# Substitutions in a nanobody against a Kribbella Aha1-like domain

The target was the Activator of Hsp90 ATPase homologue 1/2-like C-terminal domain-containing protein from Kribbella.

Target sequence: MQKMTVVVPLRPERATTVFTQALQLEGAVGTRLYDAAGAWRGTVSDWDPARSLSFTWHPDRDPQRADHVTVAFEPVADGTYLHLTTTGDGTYWQELLAELSSRG

Starting nanobody, numbered sequentially along the chain: EVQLQASGGGLVQPGGSLRLSCAASGITSSINSMSWYRQAPGKQREVVATIIDDGDTRYQDSVEGRFTISRDMAKNTVYLQMNSLKPEDTAVYFCNAFSVLGGPKSYWGQGTQVTVSS

In silico complex, binder last:
């Protein structure tokens, strides 16, 4: 289990939108995540709007061997912390979160 | 599962200092961040300062440079050093712990009164 946190200068609702747009996710529970080539890379497993989002993550892998990723959105002064945990390697997520934090 | 005990409030003159403490007990390894909030009479509760697991901190603009949040890992205690206090800092201060494990949840301590008056 790896965990990481970044801050974005957005309210939780907007921070959720920015995060889900980066994954091209339009989710309700059961919604699949695809890459640009249309390959299935994960599925939304839990969603509590503006509070947390959980999904399976298996790019180029058997869905039965997926990582489990959770993002929680904590409102703080002038921003939102994104608290991400993954059962897998965190490198992709560290880079994604750093990019989201730098755009703010 | 997490209990918080806040202390350190009091009455001070403008320009004075106070140090608030918030001791955490219970399943403290699940805590992702700790924050200080405040609520002035007739106003909504607002977050003042936050510290996360890796030591990063964030402050409300009105207190940045005057307040410092810090943590003693051995005591599971978070502090708010309040310097250069102003009358507008008068409020009940609450500590908060935020945990993600098992779903996002906030834990609250009881408030401690800070009064800045000449």
């Amino acid at each position: 289990m790896q965990k990481m946190t970044v801050v974005v200068p957005l309210r939780p609702e907007r921070a959720t939108t920015v995060f889900t747009q980066a994954l091209q996710l339009e989710g309700a529970v059961g919604t699949r995540l695809y890459d640009a080539a249309g390959a299935w890379r994960g599925t939304v497993s839990d969603w509590d709007p503006a509070r947390s989002l959980s999904f399976t993550w298996h790019p180029d892998r058997d869905p039965q061997r997926a990582d489990h990723v959770t993002v929680a959105f904590e409102p703080v002064a002038d921003g939102t912390y994104l608290h991400l945990t993954t059962t897998g390697d965190g490198t992709y997520w560290q880079e994604l979160l750093a990019e989201l934090s730098s755009r703010g | 599962e997490v209990q918080l005990q806040a202390s350190g409030g009091g009455l001070v003159q403008p320009g004075g200092s106070l140090r608030l403490s918030c001791a955490a007990s219970g399943i403290t390894s699940s805590i992702n961040s700790m924050s200080w909030y405040r609520q002035a009479p007739g106003k909504q509760r607002e977050v003042v300062a936050t510290i996360i697991d890796d030591g990063d901190t964030r402050y409300q603009d009105s207190v940045e440079g005057r307040f410092t949040i810090s943590r003693d890992m051995a005591k599971n205690t978070v502090y708010l050093q309040m310097n250069s206090l102003k009358p507008e800092d008068t409020a009940v201060y609450f500590c908060n712990a935020f945990s993600v494990l098992g779903g996002p949840k906030s834990y609250w301590g009881q408030g401690t009164q800070v009064t800045v008056s000449s």

Every structure and binding change described here was computed, and none was measured.

## Ile52→Phe and Arg58→Ser

We began with two substitutions in the binder's CDR2. The starting sequence, our baseline, could not be placed reliably on the target, so neither old residue had assignable contacts. The predicted call was reduced binding. The variant's position was also uncertain, leaving no structural explanation.

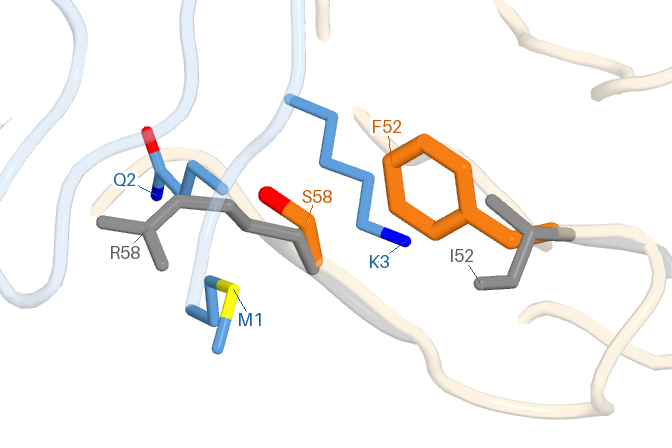
Ile52→Phe and Arg58→Ser near target Met1, Gln2 and Lys3, with the old binder overlaid on the new pose, old side chains gray, new ones orange and target residues blue. The close-ups each come from a single predicted structure, whose polar contacts are dashed; the text goes by what most predictions agree on, which may be fewer bonds.

## Ser35→Phe and Thr50→Ser

Next came Ser35 in CDR1 and Thr50 in CDR2, again without known partners. Against the baseline, the predicted outcome was a wash. Adding a ring and removing a methyl group left the pose unresolved.

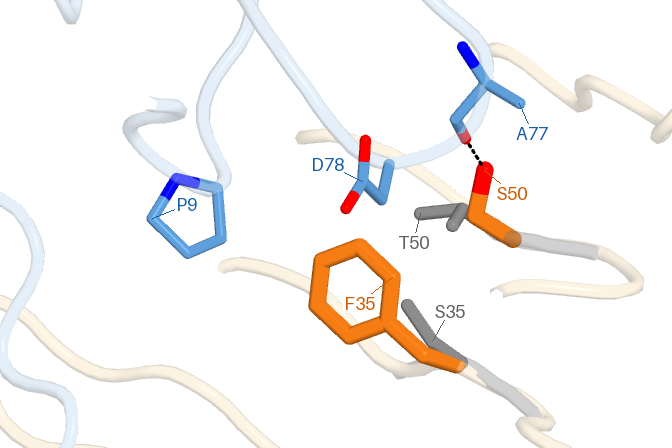
Ser35→Phe and Thr50→Ser near target Pro9, Ala77 and Asp78, with the old binder overlaid on the new pose.

## Ser33→Gly and Phe98→Tyr

This design removed a side chain in CDR1 and added a hydroxyl in CDR3, at positions whose contacts were still unknown. The result was a looser predicted binder than the baseline. No dependable pose emerged to show why.

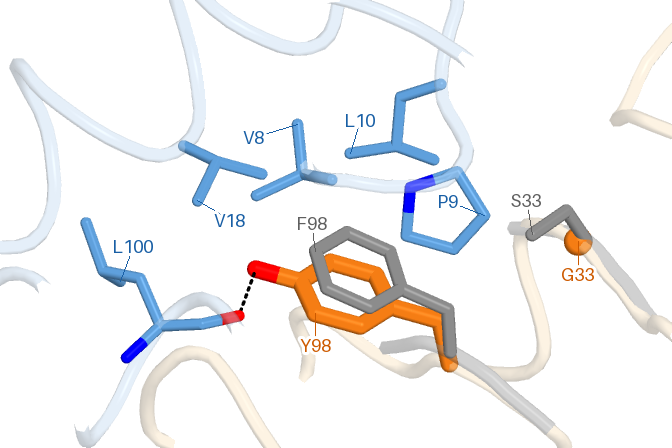
Ser33→Gly and Phe98→Tyr near target Val8, Pro9 and Leu10, with the old binder overlaid on the new pose.

## Arg58→Phe and Val100→Met

Neither Arg58 in CDR2 nor Val100 in CDR3 yet had an identifiable partner. For this variant, modelled binding deteriorated. Its placement remained uncertain, so we kept the starting sequence.

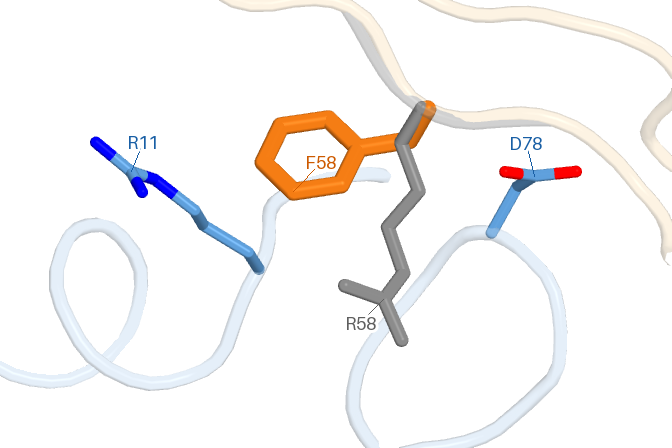
Arg58→Phe near target Arg11 and Asp78, with the old binder overlaid on the new pose.

## Ile52→Leu

Here Ile52 in CDR2, still without defined contacts, was exchanged for its isomer. The predicted effect on binding was favorable, and this became the baseline.

A confident pose appeared, with Leu52 packed against Thr5 and Tyr81 on the target's strands. Leucine branches one carbon farther from the backbone than isoleucine. Shape probably mattered more than hydrophobicity alone, particularly since the earlier design containing Phe52 had not settled.

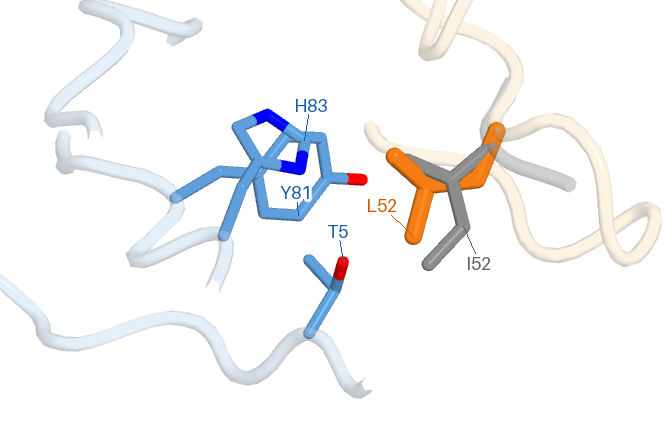
Ile52→Leu with target Thr5, Tyr81 and His83.

## Ser33→Ala and Tyr59→Leu

In the new baseline, Ser33 in CDR1 hydrogen-bonded to target Glu74, while Tyr59 in CDR2 grazed target Ala77. We looked at the pair, and the prediction was sharply reduced binding.

The pose became unreliable. Alanine lacks the hydroxyl that serine offers a carboxylate, which was a plausible cause, although Leu59 may have contributed.

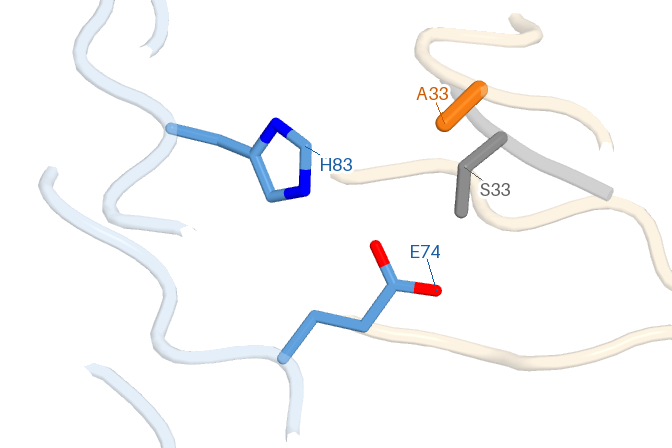
Ser33→Ala with target Glu74 and His83.

## Arg58→Asn and Tyr59→Val

Arg58 in CDR2 packed against target Val7 and Val76 and hydrogen-bonded to the backbone of the loop residues Ala77 and Asp78. Its neighbor Tyr59 only brushed Ala77. The predicted outcome was a gain over the baseline, and both substitutions were carried forward.

Asn58 gave up Val7, kept the other contacts and added a hydrogen bond to Asp78, while Val59 still brushed Ala77. Binder Asp61 also no longer sat close to the like-charged Asp78. A compact amide may have suited this loop, but neither substitution was isolated.

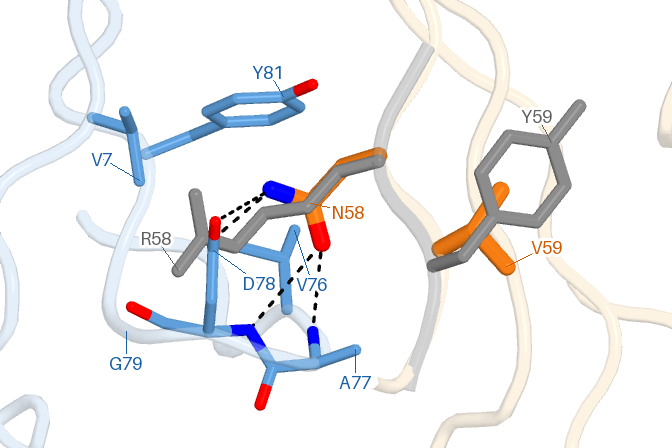
Arg58→Asn and Tyr59→Val with target Val7, Val76, Ala77 and Asp78.

## Phe98→Ser

Phe98 in CDR3 lay against target Ala72, Glu74 and His83. With serine there, the nanobody was predicted to bind far more loosely than the baseline.

It no longer had a dependable pose. A small polar side chain could hardly cover the same stretch of sheet, suggesting that the phenyl ring was an anchor.

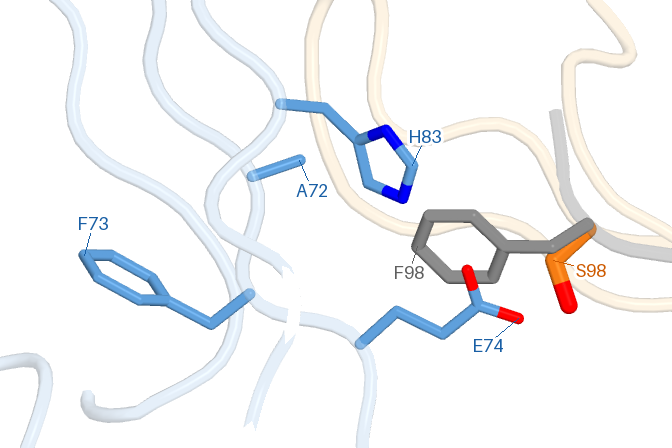
Phe98→Ser overlaid on the baseline pose, with target Ala72, Glu74 and His83.

## Thr50→Ser and Asp56→Asn

Within CDR2, Thr50 packed against target Val76 and Tyr81, and Asp56 had no lasting contact. For this variant, predicted binding improved, making it the baseline.

Ser50 kept only Tyr81, which Asn56 now grazed and binder Asn58 packed against. In CDR3, Pro104 traded packing with target Arg51 for Ala72. Less bulk or less negative charge may have let CDR2 settle around Tyr81. Ser50 had also appeared in an earlier neutral pair, so we could not credit it alone.

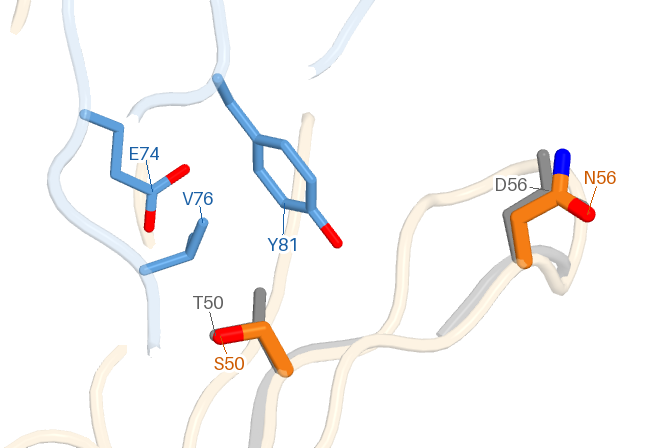
Thr50→Ser and Asp56→Asn with target Glu74, Val76 and Tyr81.

## Asp53→Glu

Asp53 in CDR2 formed a salt bridge with target Lys3. Lengthening it by one carbon was evaluated, and the predicted call was neutral, so aspartate stayed.

Glu53 preserved the bridge, presumably because a flexible lysine can meet either acid. Elsewhere, binder Asn58 lost a hydrogen bond to target Asp78, and binder Asp61 moved near that same acid.

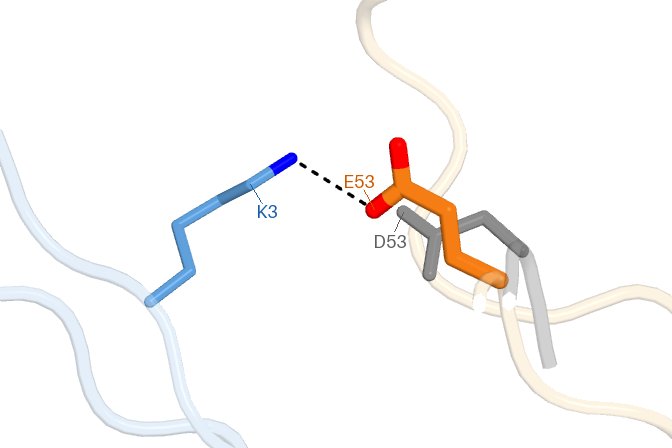
Asp53→Glu with target Lys3.

## Pro104→Arg

We then looked at Pro104 in CDR3, which rested against target Ser52 and Ala72. The predicted call for arginine was a large drop in binding.

The variant could not be placed confidently. A long, positive side chain may have crowded this spot or been repelled by nearby target Arg51.

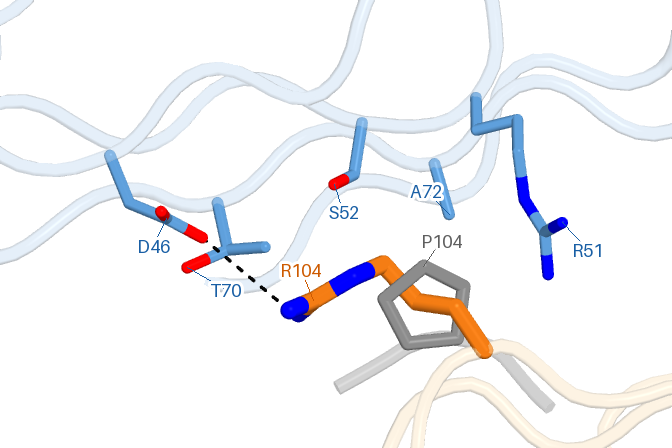
Pro104→Arg with target Arg51, Ser52 and Ala72.

## Asp53→Gln and Asn58→Tyr

Both positions lay in CDR2. Asp53 paired with target Lys3, while Asn58 packed against Val76 and Tyr81 and hydrogen-bonded to Ala77 and Asp78. Relative to the baseline, the predicted outcome was a heavy loss.

No reliable pose survived. Glutamine cannot form a salt bridge, and tyrosine may have been too bulky beside the target's loop. Either could have been responsible.

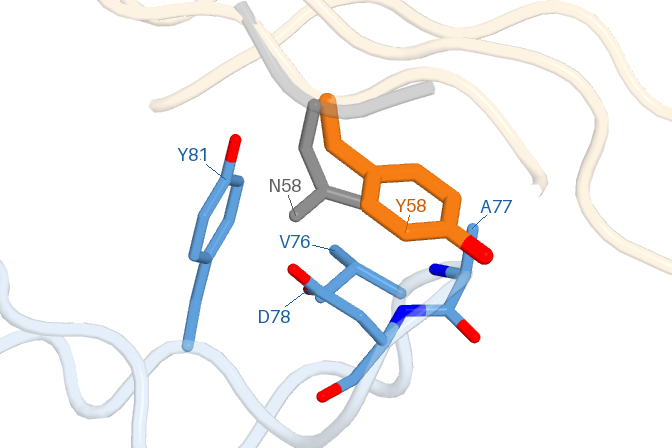
Asn58→Tyr overlaid on the baseline pose, with target Val76, Ala77, Asp78 and Tyr81.

## Phe98→Leu and Val100→Ile

In CDR3, Phe98 and Val100 both packed against target Ala72 and His83, with Phe98 also reaching Glu74. The resulting nanobody was a much looser predicted binder than the baseline.

Its placement became uncertain even though both side chains remained hydrophobic. The patch may have needed a flat ring, or had little room for isoleucine's extra carbon.

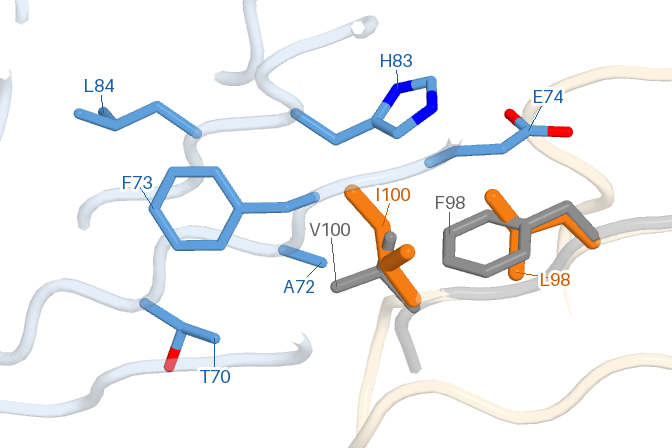
Phe98→Leu and Val100→Ile overlaid on the baseline pose, with target Ala72, Glu74 and His83.

## Pro104→Ala

We returned to Pro104 and its packing against target Ser52 and Ala72. For the alanine variant, modelled binding persisted essentially unchanged, and proline was retained.

Ala104 instead packed against target Arg51 and made a backbone hydrogen bond to it. Taken with the arginine result, this suggested that a small, uncharged residue mattered more than proline's rigidity.

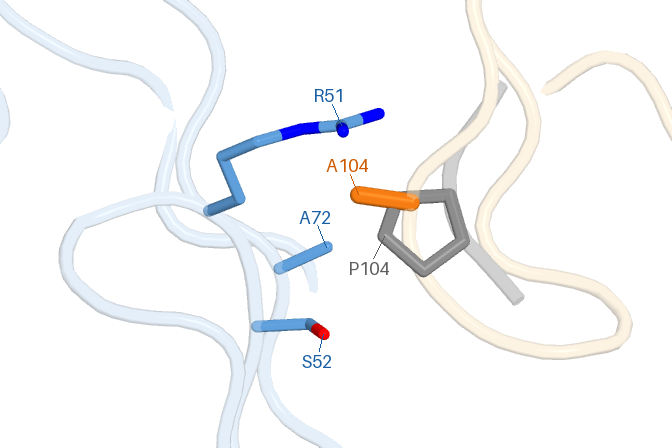
Pro104→Ala with target Arg51, Ser52 and Ala72.

## Asn96→Gly

Asn96, at the base of CDR3, made only glancing contact with target Glu74. Removing its side chain was evaluated, and the predicted effect was favorable. This design became the baseline.

Gly96 had no persistent target contact. Binder Asp61 gained a backbone hydrogen bond to target Asp78, though their like charges were now close, and binder Asn58 lost its contacts with Val76 and Asp78. These shifts did not clearly explain the gain; perhaps glycine let CDR3 relax.

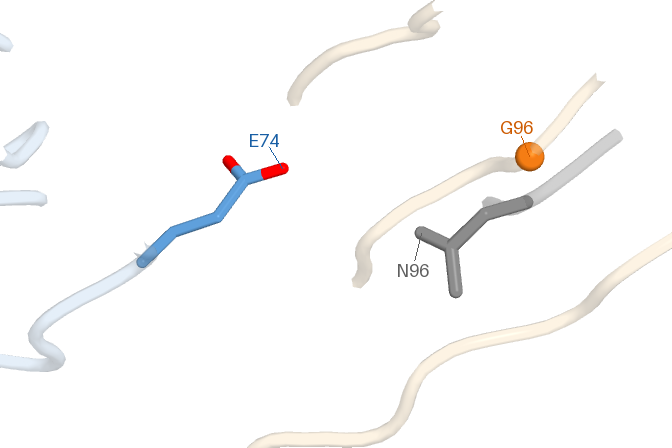
Asn96→Gly with target Glu74.

## Asn32→Leu and Asp53→Leu

Asn32 in CDR1 lightly touched target Lys3 and His83, and Asp53 in CDR2 held the salt bridge to Lys3. We looked at leucine in both places, and the prediction was greatly reduced binding.

Leu32 packed against His83, but Leu53 had no stable partner, and binder Val100 came away from Ala72 and His83. Binder Asp61 lost its hydrogen bond to target Asp78, while Asn58 regained Val76 and the Asp78 backbone. The missing bridge and the displaced CDR3 packing were both plausible causes.

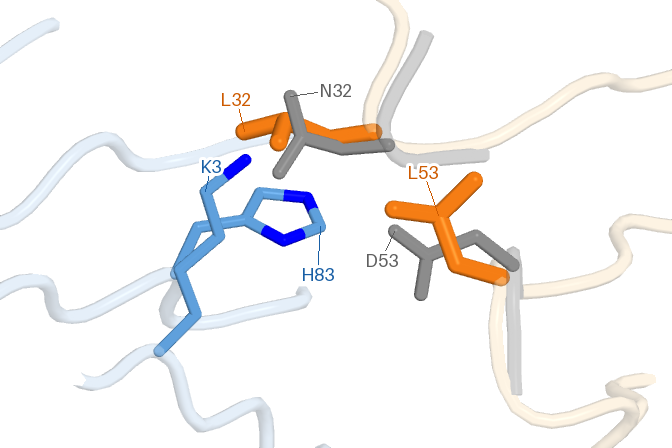
Asn32→Leu and Asp53→Leu with target Lys3 and His83.

## Thr57→Leu and Val59→Leu

These CDR2 residues sat at the margin, Thr57 skimming target Tyr81 and Val59 skimming Ala77 and Asp78. The predicted outcome against the baseline was a loss.

The leucines made the same faint contacts. Framework residue Gln60 lost its packing against target Ala77, while binder Pro104 gained packing against Ala72. Replacing two β-branched residues may have disturbed the binder's strand, but the contacts gave no clear answer.

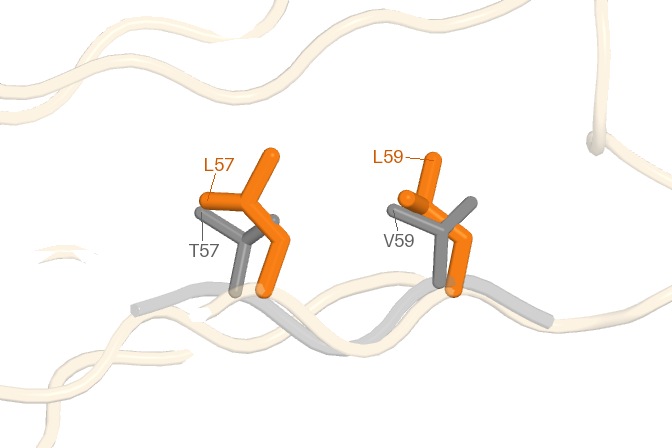
Thr57→Leu and Val59→Leu, with no target residue close enough to draw.

## Leu101→Glu

Leu101 in CDR3 had no consistent contact with the target. With glutamate there, the nanobody was predicted to bind about as tightly as the baseline, which we kept.

Glu101 found no partner either, which probably explained why so different a side chain was tolerated.

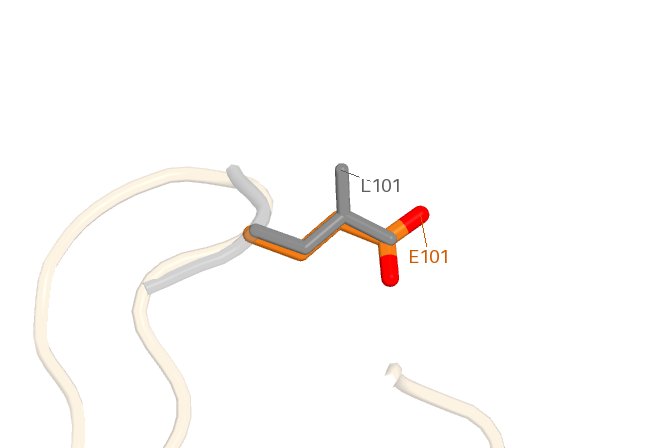
Leu101→Glu, with no target residue close enough to draw.

## Ser50→Ile and Asp53→Tyr

In CDR2, Ser50 rested against target Tyr81, and Asp53 paired with target Lys3. For this variant, predicted binding deteriorated severely.

The pose was no longer trustworthy. Isoleucine may have crowded Tyr81, and tyrosine removed the charge facing Lys3. Every design lacking an acid at position 53 had fared badly, though each carried a second substitution.

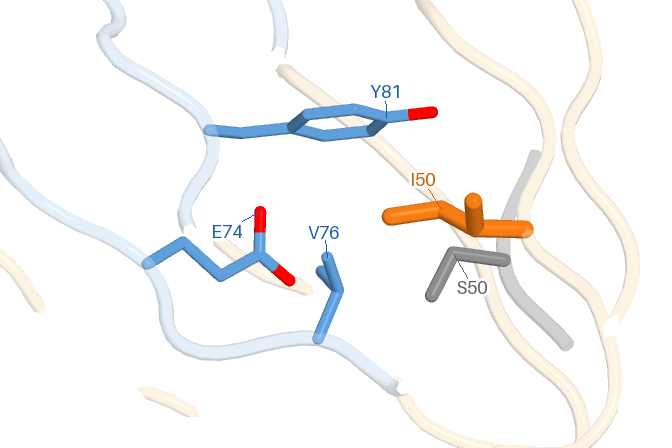
Ser50→Ile with target Glu74, Val76 and Tyr81.

## What the predictions favored

The best design combined Thr50→Ser, Ile52→Leu, Asp56→Asn, Arg58→Asn, Tyr59→Val and Asn96→Gly. It had a confident modelled interface and far better predicted binding than the start.

Final sequence: EVQLQASGGGLVQPGGSLRLSCAASGITSSINSMSWYRQAPGKQREVVASILDDGNTNVQDSVEGRFTISRDMAKNTVYLQMNSLKPEDTAVYFCGAFSVLGGPKSYWGQGTQVTVSS

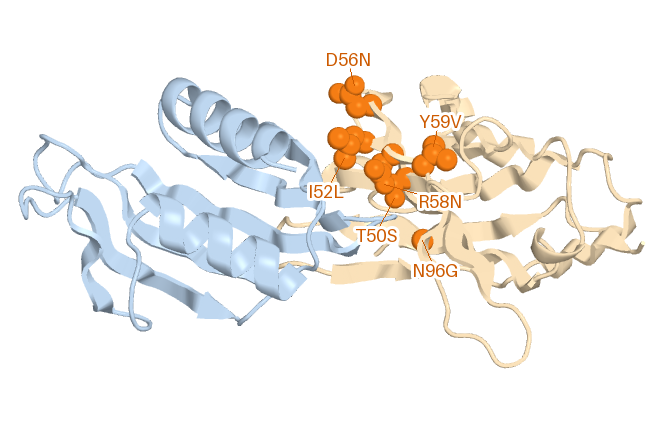
The final complex, with the target pale blue, the binder pale orange and side chains that differ from the start as orange spheres.

Against this target, the predictions favored closely fitted packing on the strands. Leucine at binder position 52 covered target Thr5 and Tyr81, and Phe98 with Val100 covered Ala72 and His83. These two positions, 52 and 98, had the clearest support from single substitutions.

Around that packing, the modelled interface favored an acid at 53 for target Lys3 and a serine hydroxyl at 33 for Glu74. Compact Ser50 and Asn58 flanked Tyr81, while binder Val47, Asn58, Gln60 and Asp61 met the target's stretch from Val76 to Asp78. Glycine was preferred to asparagine at 96, position 104 accepted proline or alanine, and 101 tolerated a charge.

The predictions argued against shrinking Phe98 or putting arginine at 104. Less certainly, because the evidence came from paired substitutions, they also discouraged removing the acid at 53 or the hydroxyl at 33, adding bulk at 50, placing an aromatic ring at 58, and using leucine at 59.